The target is the Encephalitozoon cuniculi protein annotated "Similarity to cell apoptosis-related gene TFAR19".

Target sequence (possibly one domain; residues unprefixed): MDQSDELIRRILDERSLEALCTLKHINKEKGEGLQNMLVQHFYATRRPIVYDEYIEIAKKMEEKSSSPVVNFKRRGSFFDLDDI

Starting antibody Fv (heavy chain H:, light chain L:, each numbered sequentially): VH: QVQLVQSGGEVKKPGASVKVSCKASGYTFTDSAISWVRQAPGQGLEWMGWILPITGLTNYEQKFQGRVTMTTDTSTGTAYMELRSLTSDDTAVYYCARSSLTPSPDNPPGVMDVWGQGTTVTVSS VL: DIQLTQSPDSLAVSLGERATINCKSSQSLYFSILGRNELAWYQQKPGQPPKLLIYWASNRASGVPDRFSGSGSGTDFTLTISSLQAEDVAVYYCQQSYTSSYTFGGGTKVDIK

Predicted complex (target, then binder):
Amino acid sequence: MDQSDELIRRILDERSLEALCTLKHINKEKGEGLQNMLVQHFYATRRPIVYDEYIEIAKKMEEKSSSPVVNFKRRGSFFDLDDI
Amino acid sequence: QVQLVQSGGEVKKPGASVKVSCKASGYTFTDSAISWVRQAPGQGLEWMGWILPITGLTNYEQKFQGRVTMTTDTSTGTAYMELRSLTSDDTAVYYCARSSLTPSPDNPPGVMDVWGQGTTVTVSS
Amino acid sequence: DIQLTQSPDSLAVSLGERATINCKSSQSLYFSILGRNELAWYQQKPGQPPKLLIYWASNRASGVPDRFSGSGSGTDFTLTISSLQAEDVAVYYCQQSYTSSYTFGGGTKVDIK
Repeated sequence: MDQSDELIRRILDERSLEALCTLKHINKEKGEGLQNMLVQHFYATRRPIVYDEYIEIAKKMEEKSSSPVVNFKRRGSFFDLDDI
Repeated sequence: QVQLVQSGGEVKKPGASVKVSCKASGYTFTDSAISWVRQAPGQGLEWMGWILPITGLTNYEQKFQGRVTMTTDTSTGTAYMELRSLTSDDTAVYYCARSSLTPSPDNPPGVMDVWGQGTTVTVSS
Repeated sequence: DIQLTQSPDSLAVSLGERATINCKSSQSLYFSILGRNELAWYQQKPGQPPKLLIYWASNRASGVPDRFSGSGSGTDFTLTISSLQAEDVAVYYCQQSYTSSYTFGGGTKVDIK
């Protein structure tokens, strides 16, 4: 987690980093979830993440967390392996 | 115990499609990518692409663009690779392999640390 | 994209002797953001899937015997088996993950002389 925090500063542009920091302040669980997703995306794509990509990834996280389940749990986003 | 178990071998005719499954167990499925690698008889390893289960993002080797589709079912921890418009050149053993995406001193991202047993696909007329 | 050229294509080595396999990349594999060389080595025995041996050019994967070592940086990499054992007869592949589109070397077959 500490290594992830250091890495995220190297791979996000300034605008994306500000947006992530804001999200982590507003909702820590969602912010940490998005950060994990961004790190995995970086390791897969092998390039830094620009703001347009940040937005697309964030949208994908929200789509996953809105899965049609009767007892929807927001903490069960894309990063939660218990989600469908 | 981390394991990838693939579907059984198949015999296909030219022009057909094949869909190979790869069932993962023993780890958090969305923490890793799944790569597909094939090996024609007597030949080397050929990377086909990967899929990132957490987002569904795929990256295909140029040679397979338009003919391959990689998908996952996160509820079952299963990856799929479908190859269309088969020719005899597609006769090979097809492997799925886990590529770690979480930082670890022992299991770094970008390496294929766990492999399935392979699925033999034979394309003959 | 990145080409990996292995040499030799095959070699025969007496039991207990040193085997040396080379992998040359068409461009540097040193990934500055991560501070390491994105090069791995795999062993494949007949009828088996490949097995990871070395990652980041020089780090042994878990359970890999000490006789296997990796070295090199940038474009030139070496896999060394310090004292060849009978169970080391296999084909060895290098692989890069510097880009998102992975590439394997052509393989080096190691046999007992």

All structures and binding effects here are computed predictions, not measurements.

## Mutant 1: H:G110→A

H:G110→A, in CDR-H3, is expected to enhance affinity. Glycine only grazes R46, while alanine lightly touches both Y43 and R46. Elsewhere, H:W50 gains packing against T45, H:L101 loses A44, and L:R36 comes near the similarly charged R46. The methyl group may fill a little space or stiffen the loop. This mutant becomes the parent.

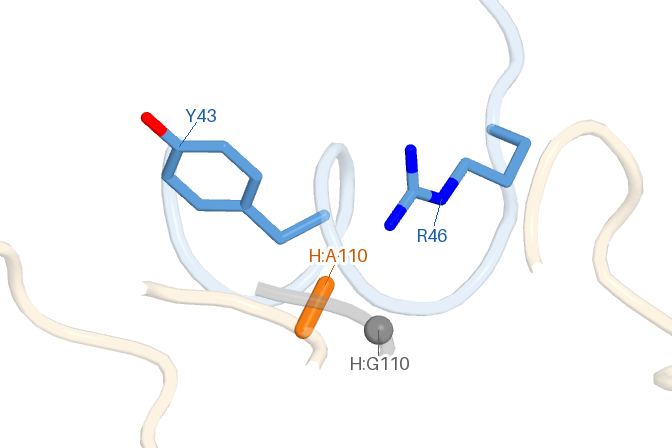
H:G110→A beside Y43 and R46, with the old side chain gray, the new one orange and target residues blue. Here and below, any dashes link polar atoms that lie close in one sampled model; the text counts only contacts that most of the models share.

## Mutant 2: H:P53→A, H:L101→M, H:P109→F, L:S100→T

This combination comes out behind the parent in the prediction. Position H:53 still makes no lasting contact, and the others keep their partners: H:M101 lies against Q40 and Y43, H:F109 against Y43, and L:T100 against T45. H:W50 loses T45, while H:P103 picks up S4. These modest shifts identify no culprit.

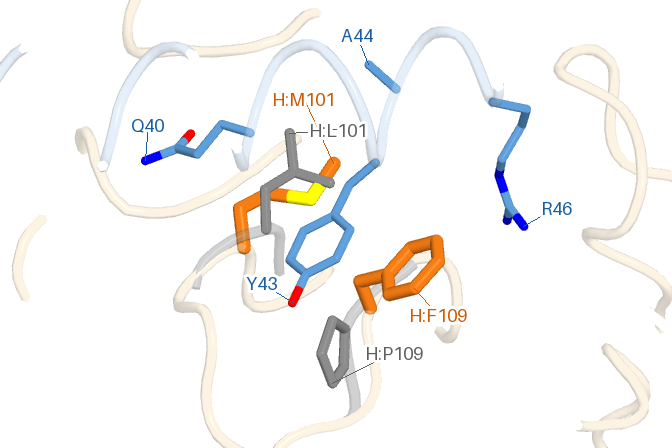
H:L101→M and H:P109→F with Q40, Y43, A44 and R46.

## Mutant 3: H:S32→L, H:L57→R, L:Y98→F, L:S100→R

Together, these are predicted to destabilize the complex severely. In the parent, L:S100 rests against T45, and the others make glancing contacts: H:S32 with Q40, H:L57 with H41 and T45, and L:Y98 with R46. The mutant cannot be placed reliably on the target, so its contacts are unknown. Extra arginines might be unwelcome on a surface bearing R46 and K60, but that is conjecture.

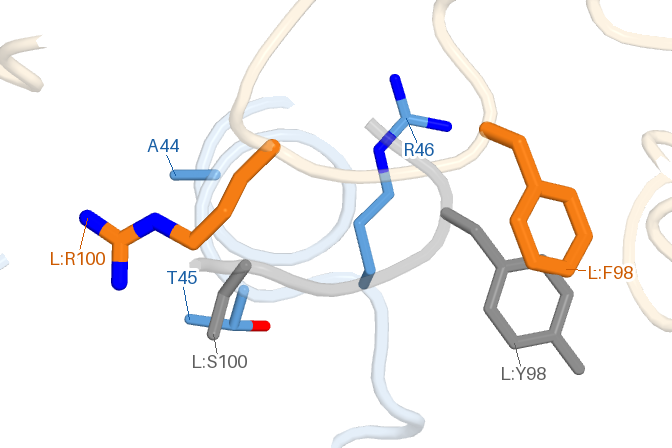
L:S100→R and L:Y98→F with A44, T45 and R46.

## Mutant 4: L:S97→D

L:S97→D, in CDR-L3, leaves predicted affinity about the same. Aspartate keeps serine's backbone hydrogen bond to R46 and adds packing and a salt bridge there, while H:I54 gains a backbone hydrogen bond to K64. R46 already pairs with L:E38, so another carboxylate may only just repay the cost of shedding its water. The parent keeps serine.

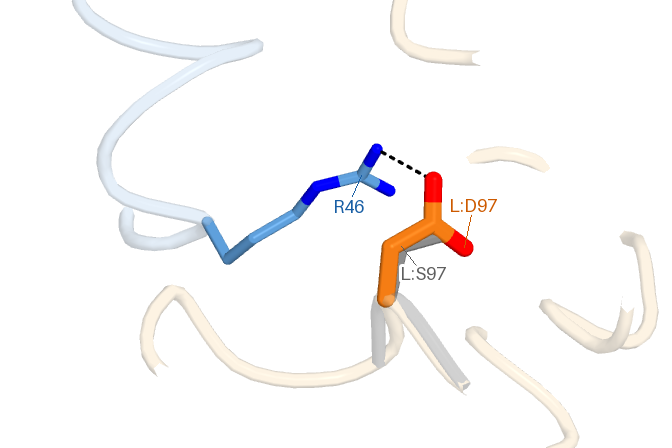
L:S97→D beside R46, with the old binder laid onto the new pose.

## Mutant 5: H:A110→N

With H:A110→N, the prediction is roughly level with the parent. Where alanine makes only light contact, asparagine packs against Y43 and hydrogen-bonds to its backbone and to R46. L:E38 also gains packing against R46, and the H:I54 backbone bonds to K64. Burying a polar amide may cost as much as these bonds return. Alanine stays.

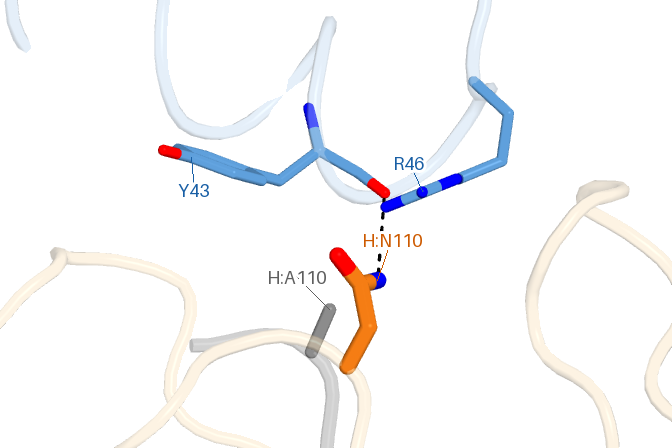
H:A110→N with Y43 and R46.

## Mutant 6: L:S97→N

L:S97→N is predicted neither to stabilize nor to destabilize the complex appreciably. Asparagine makes the same backbone hydrogen bond to R46 as serine, an interaction that need not depend on the side chain. L:R36 is no longer close to R46, without evident benefit, and the mutation is not kept.

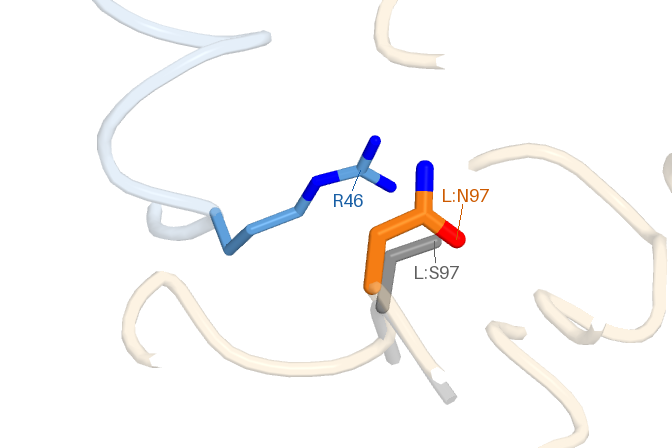
L:S97→N next to R46.

## Mutant 7: H:I54→G, H:L57→F, L:S97→R, L:S100→T

These mutations are expected to reduce affinity. In CDR-H2, glycine gives up isoleucine's packing against M37 and Q40 and merely brushes K64, while H:F57 gains packing against H41, E56, I57 and K60. L:R97 replaces the backbone bond to R46 with a nearby positive charge, and L:T100 stays on T45. Q40 also loses H:T30 and H:L52. Lost packing and repulsion are both plausible causes, which this mutant cannot separate.

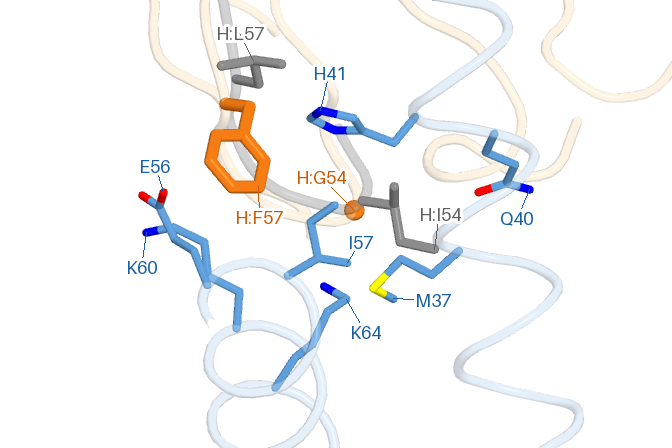
H:L57→F and H:I54→G with M37, Q40, H41, E56, I57, K60 and K64.

## Mutant 8: H:L57→F

Alone, H:L57→F comes out behind in the prediction. Leucine only skims H41 and T45, whereas the ring presses against H41, E56, I57 and K60. However, Q40 loses its backbone hydrogen bond with H:T30 and its packing with H:L52 and H:I54. The larger ring may wedge the heavy chain away from Q40, trading useful contacts for poorer ones.

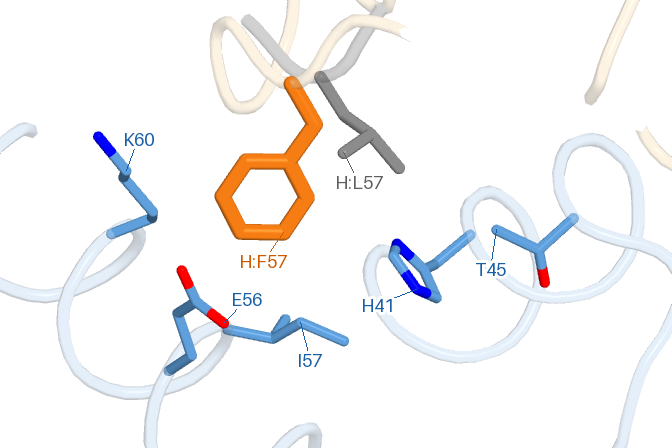
H:L57→F with H41, T45, E56, I57 and K60.

## Mutant 9: H:A33→L

H:A33→L, in CDR-H1, is predicted to stabilize the complex. Alanine has no consistent partner, while leucine just reaches A44, whose methyl group suits a nonpolar neighbor. H:D31 gains a hydrogen bond to Q40 and H:I54 a backbone bond to K64, although H:W50 loses T45. Since the direct contact is faint, the benefit may come from how the surrounding loops settle. This is the new parent.

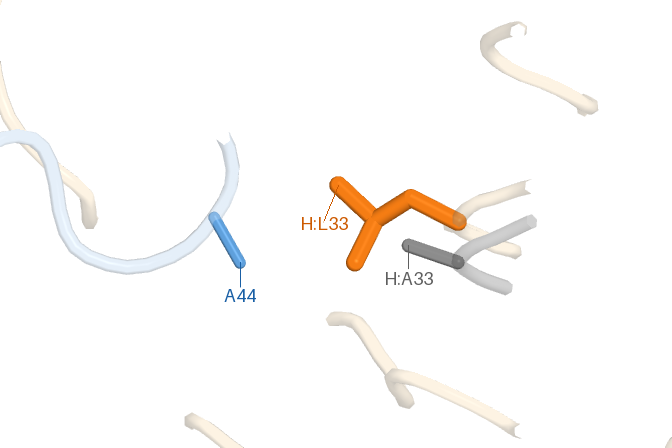
H:A33→L beside A44.

## Mutant 10: L:S97→D with H:L33 present

On this parent, L:S97→D again makes little difference to expected affinity. As before, it adds packing and a salt bridge to the backbone bond with R46, and this time nothing shifts elsewhere. Serine is retained.

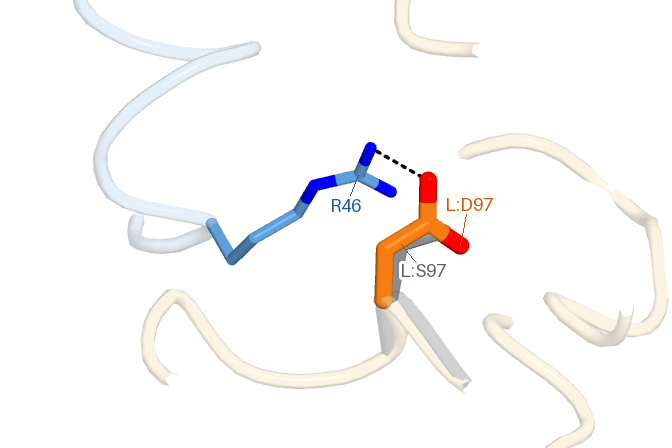
L:S97→D and R46, with the old binder superimposed on the new pose.

## Mutant 11: H:P53→V, H:S104→G, H:P109→T, L:S97→D

This set comes out ahead in the prediction. H:V53 loses proline's faint touch on K64, position H:104 has no regular partner before or after, and H:T109 lies against Y43 as proline does. L:D97 makes its familiar salt bridge with R46, and H:L33 now packs properly against A44.

Replacing prolines and adding a glycine could let CDR-H2 and CDR-H3 sit more comfortably, but none of the heavy-chain mutations is tested alone. All four mutations enter the parent.

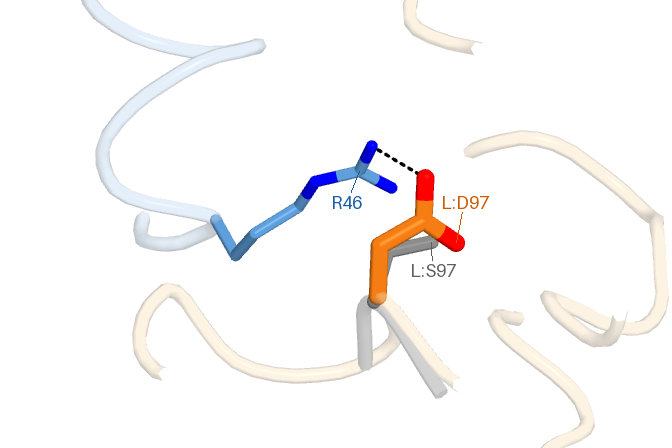
L:S97→D with R46.

## Mutant 12: H:I54→N, H:L101→N, H:T109→Y, L:R36→I

Here the mutations are expected to reduce affinity sharply. H:N54 keeps M37, exchanges packing against Q40 for a hydrogen bond, and loses the backbone bond to K64. H:N101 keeps Q40 but loses Y43. H:Y109 stays against Y43, and L:I36 removes a positive charge near R46 without finding a partner.

Packing also disappears between H:L33 and A44, H:A110 and Y43, and L:L34 and L7. Erosion of the nonpolar interface is a likely explanation, though no single mutation can be blamed.

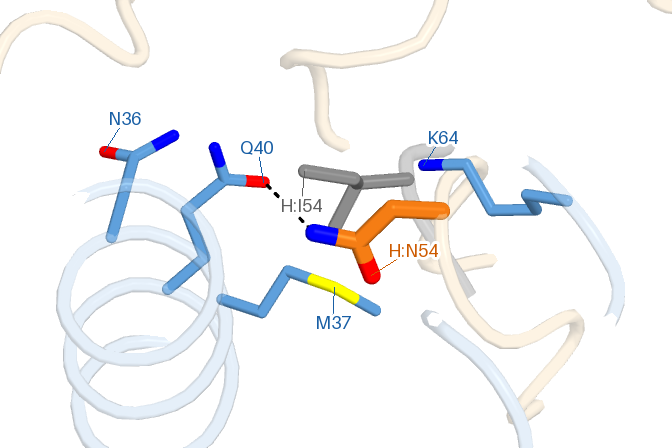
H:I54→N with N36, M37, Q40 and K64.

## Mutant 13: H:I54→N, H:L57→Y, H:T102→Q, L:S100→Y

The prediction puts this mutant behind the parent. H:N54 hydrogen-bonds to Q40 and keeps the backbone bond to K64, but isoleucine's packing against M37 and Q40 is gone. H:Y57 leans on H41, H:Q102 loses threonine's marginal contacts with N36 and Q40, and L:Y100 remains on T45. Either the polar residue at H:54 or the ring at H:57 could contribute, in line with earlier mutants.

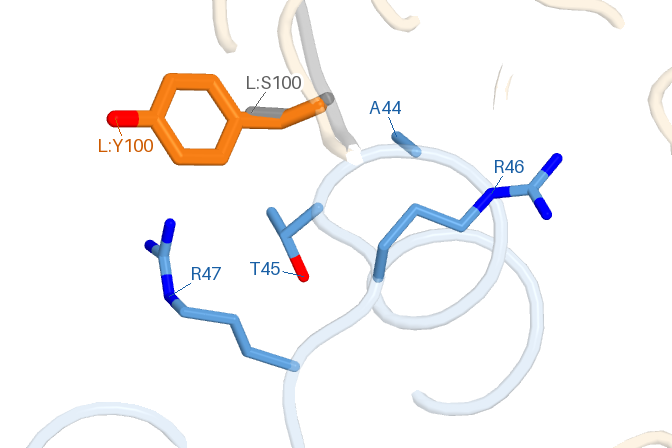
L:S100→Y with A44, T45, R46 and R47.

## Mutant 14: L:D97→S

The reversion L:D97→S leaves the predicted stability of the complex essentially unchanged. The salt bridge and packing with R46 go, the backbone bond remains, and L:S32 gains a backbone hydrogen bond to R10. This suggests that mutant 11 owes its gain mainly to its heavy-chain mutations as a group. The parent keeps aspartate.

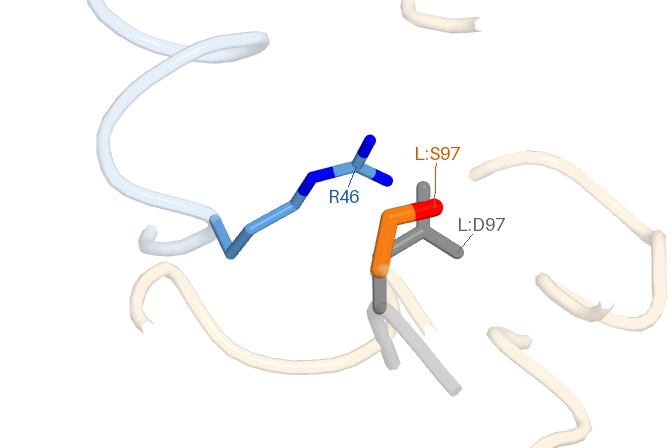
L:D97→S beside R46.

## Mutant 15: L:Y98→W

L:Y98→W, in CDR-L3, comes out about even in the prediction. Both rings sit at the fringe of R46, so the larger one apparently finds nothing more to grip. Tyrosine stays.

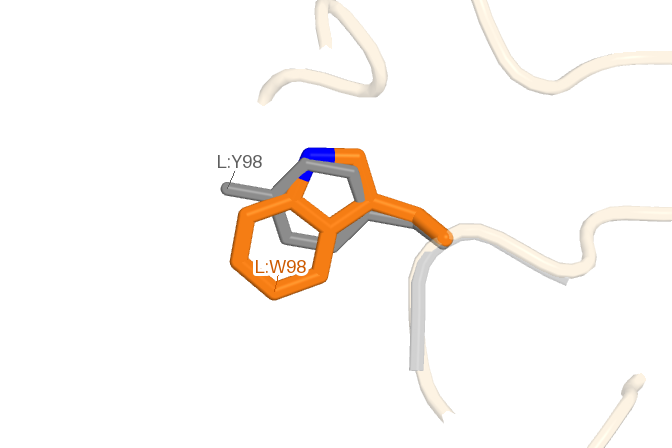
L:Y98→W, with no target residue close enough to be drawn.

## The resulting design

The best design overall is mutant 11, which comes out far ahead of the start in the prediction and has a confidently modelled interface. It carries H:A33→L, H:P53→V, H:S104→G, H:P109→T, H:G110→A and L:S97→D.

Final sequence: VH: QVQLVQSGGEVKKPGASVKVSCKASGYTFTDSLISWVRQAPGQGLEWMGWILVITGLTNYEQKFQGRVTMTTDTSTGTAYMELRSLTSDDTAVYYCARSSLTPGPDNPTAVMDVWGQGTTVTVSS VL: DIQLTQSPDSLAVSLGERATINCKSSQSLYFSILGRNELAWYQQKPGQPPKLLIYWASNRASGVPDRFSGSGSGTDFTLTISSLQAEDVAVYYCQQDYTSSYTFGGGTKVDIK

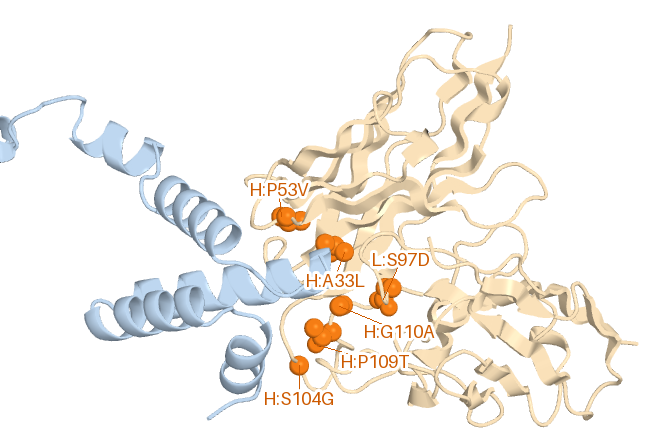
The whole final complex, with the target pale blue, the binder pale orange and side chains that differ from the start as orange spheres.

The predictions favor nonpolar coverage of the target's helical stretch from M37 to T45. H:I54 covers M37 and Q40, H:L101 covers Q40 and Y43, and H:L33, H:W50 and H:L52 surround A44. L:F31, L:I33 and L:L34 gather around F42. Polar contacts complete the site, notably H:D31 with Q40, and L:E38 and the backbone bond at L:97 with R46.

The clearest predicted preferences are leucine over alanine at H:33 and alanine over glycine at H:110, where asparagine does about as well. H:V53, H:G104 and H:T109 are supported only as a set. L:97 accepts serine, asparagine or aspartate, and L:98 either tyrosine or tryptophan, with no clear reward for extra polar bonds to R46.

The predictions disfavor phenylalanine at H:57, apparently because it disturbs the contacts around Q40. On the weaker evidence of combined mutations, they also argue against glycine or asparagine at H:54, asparagine at H:101, aromatic rings at H:109, and new arginines near R46.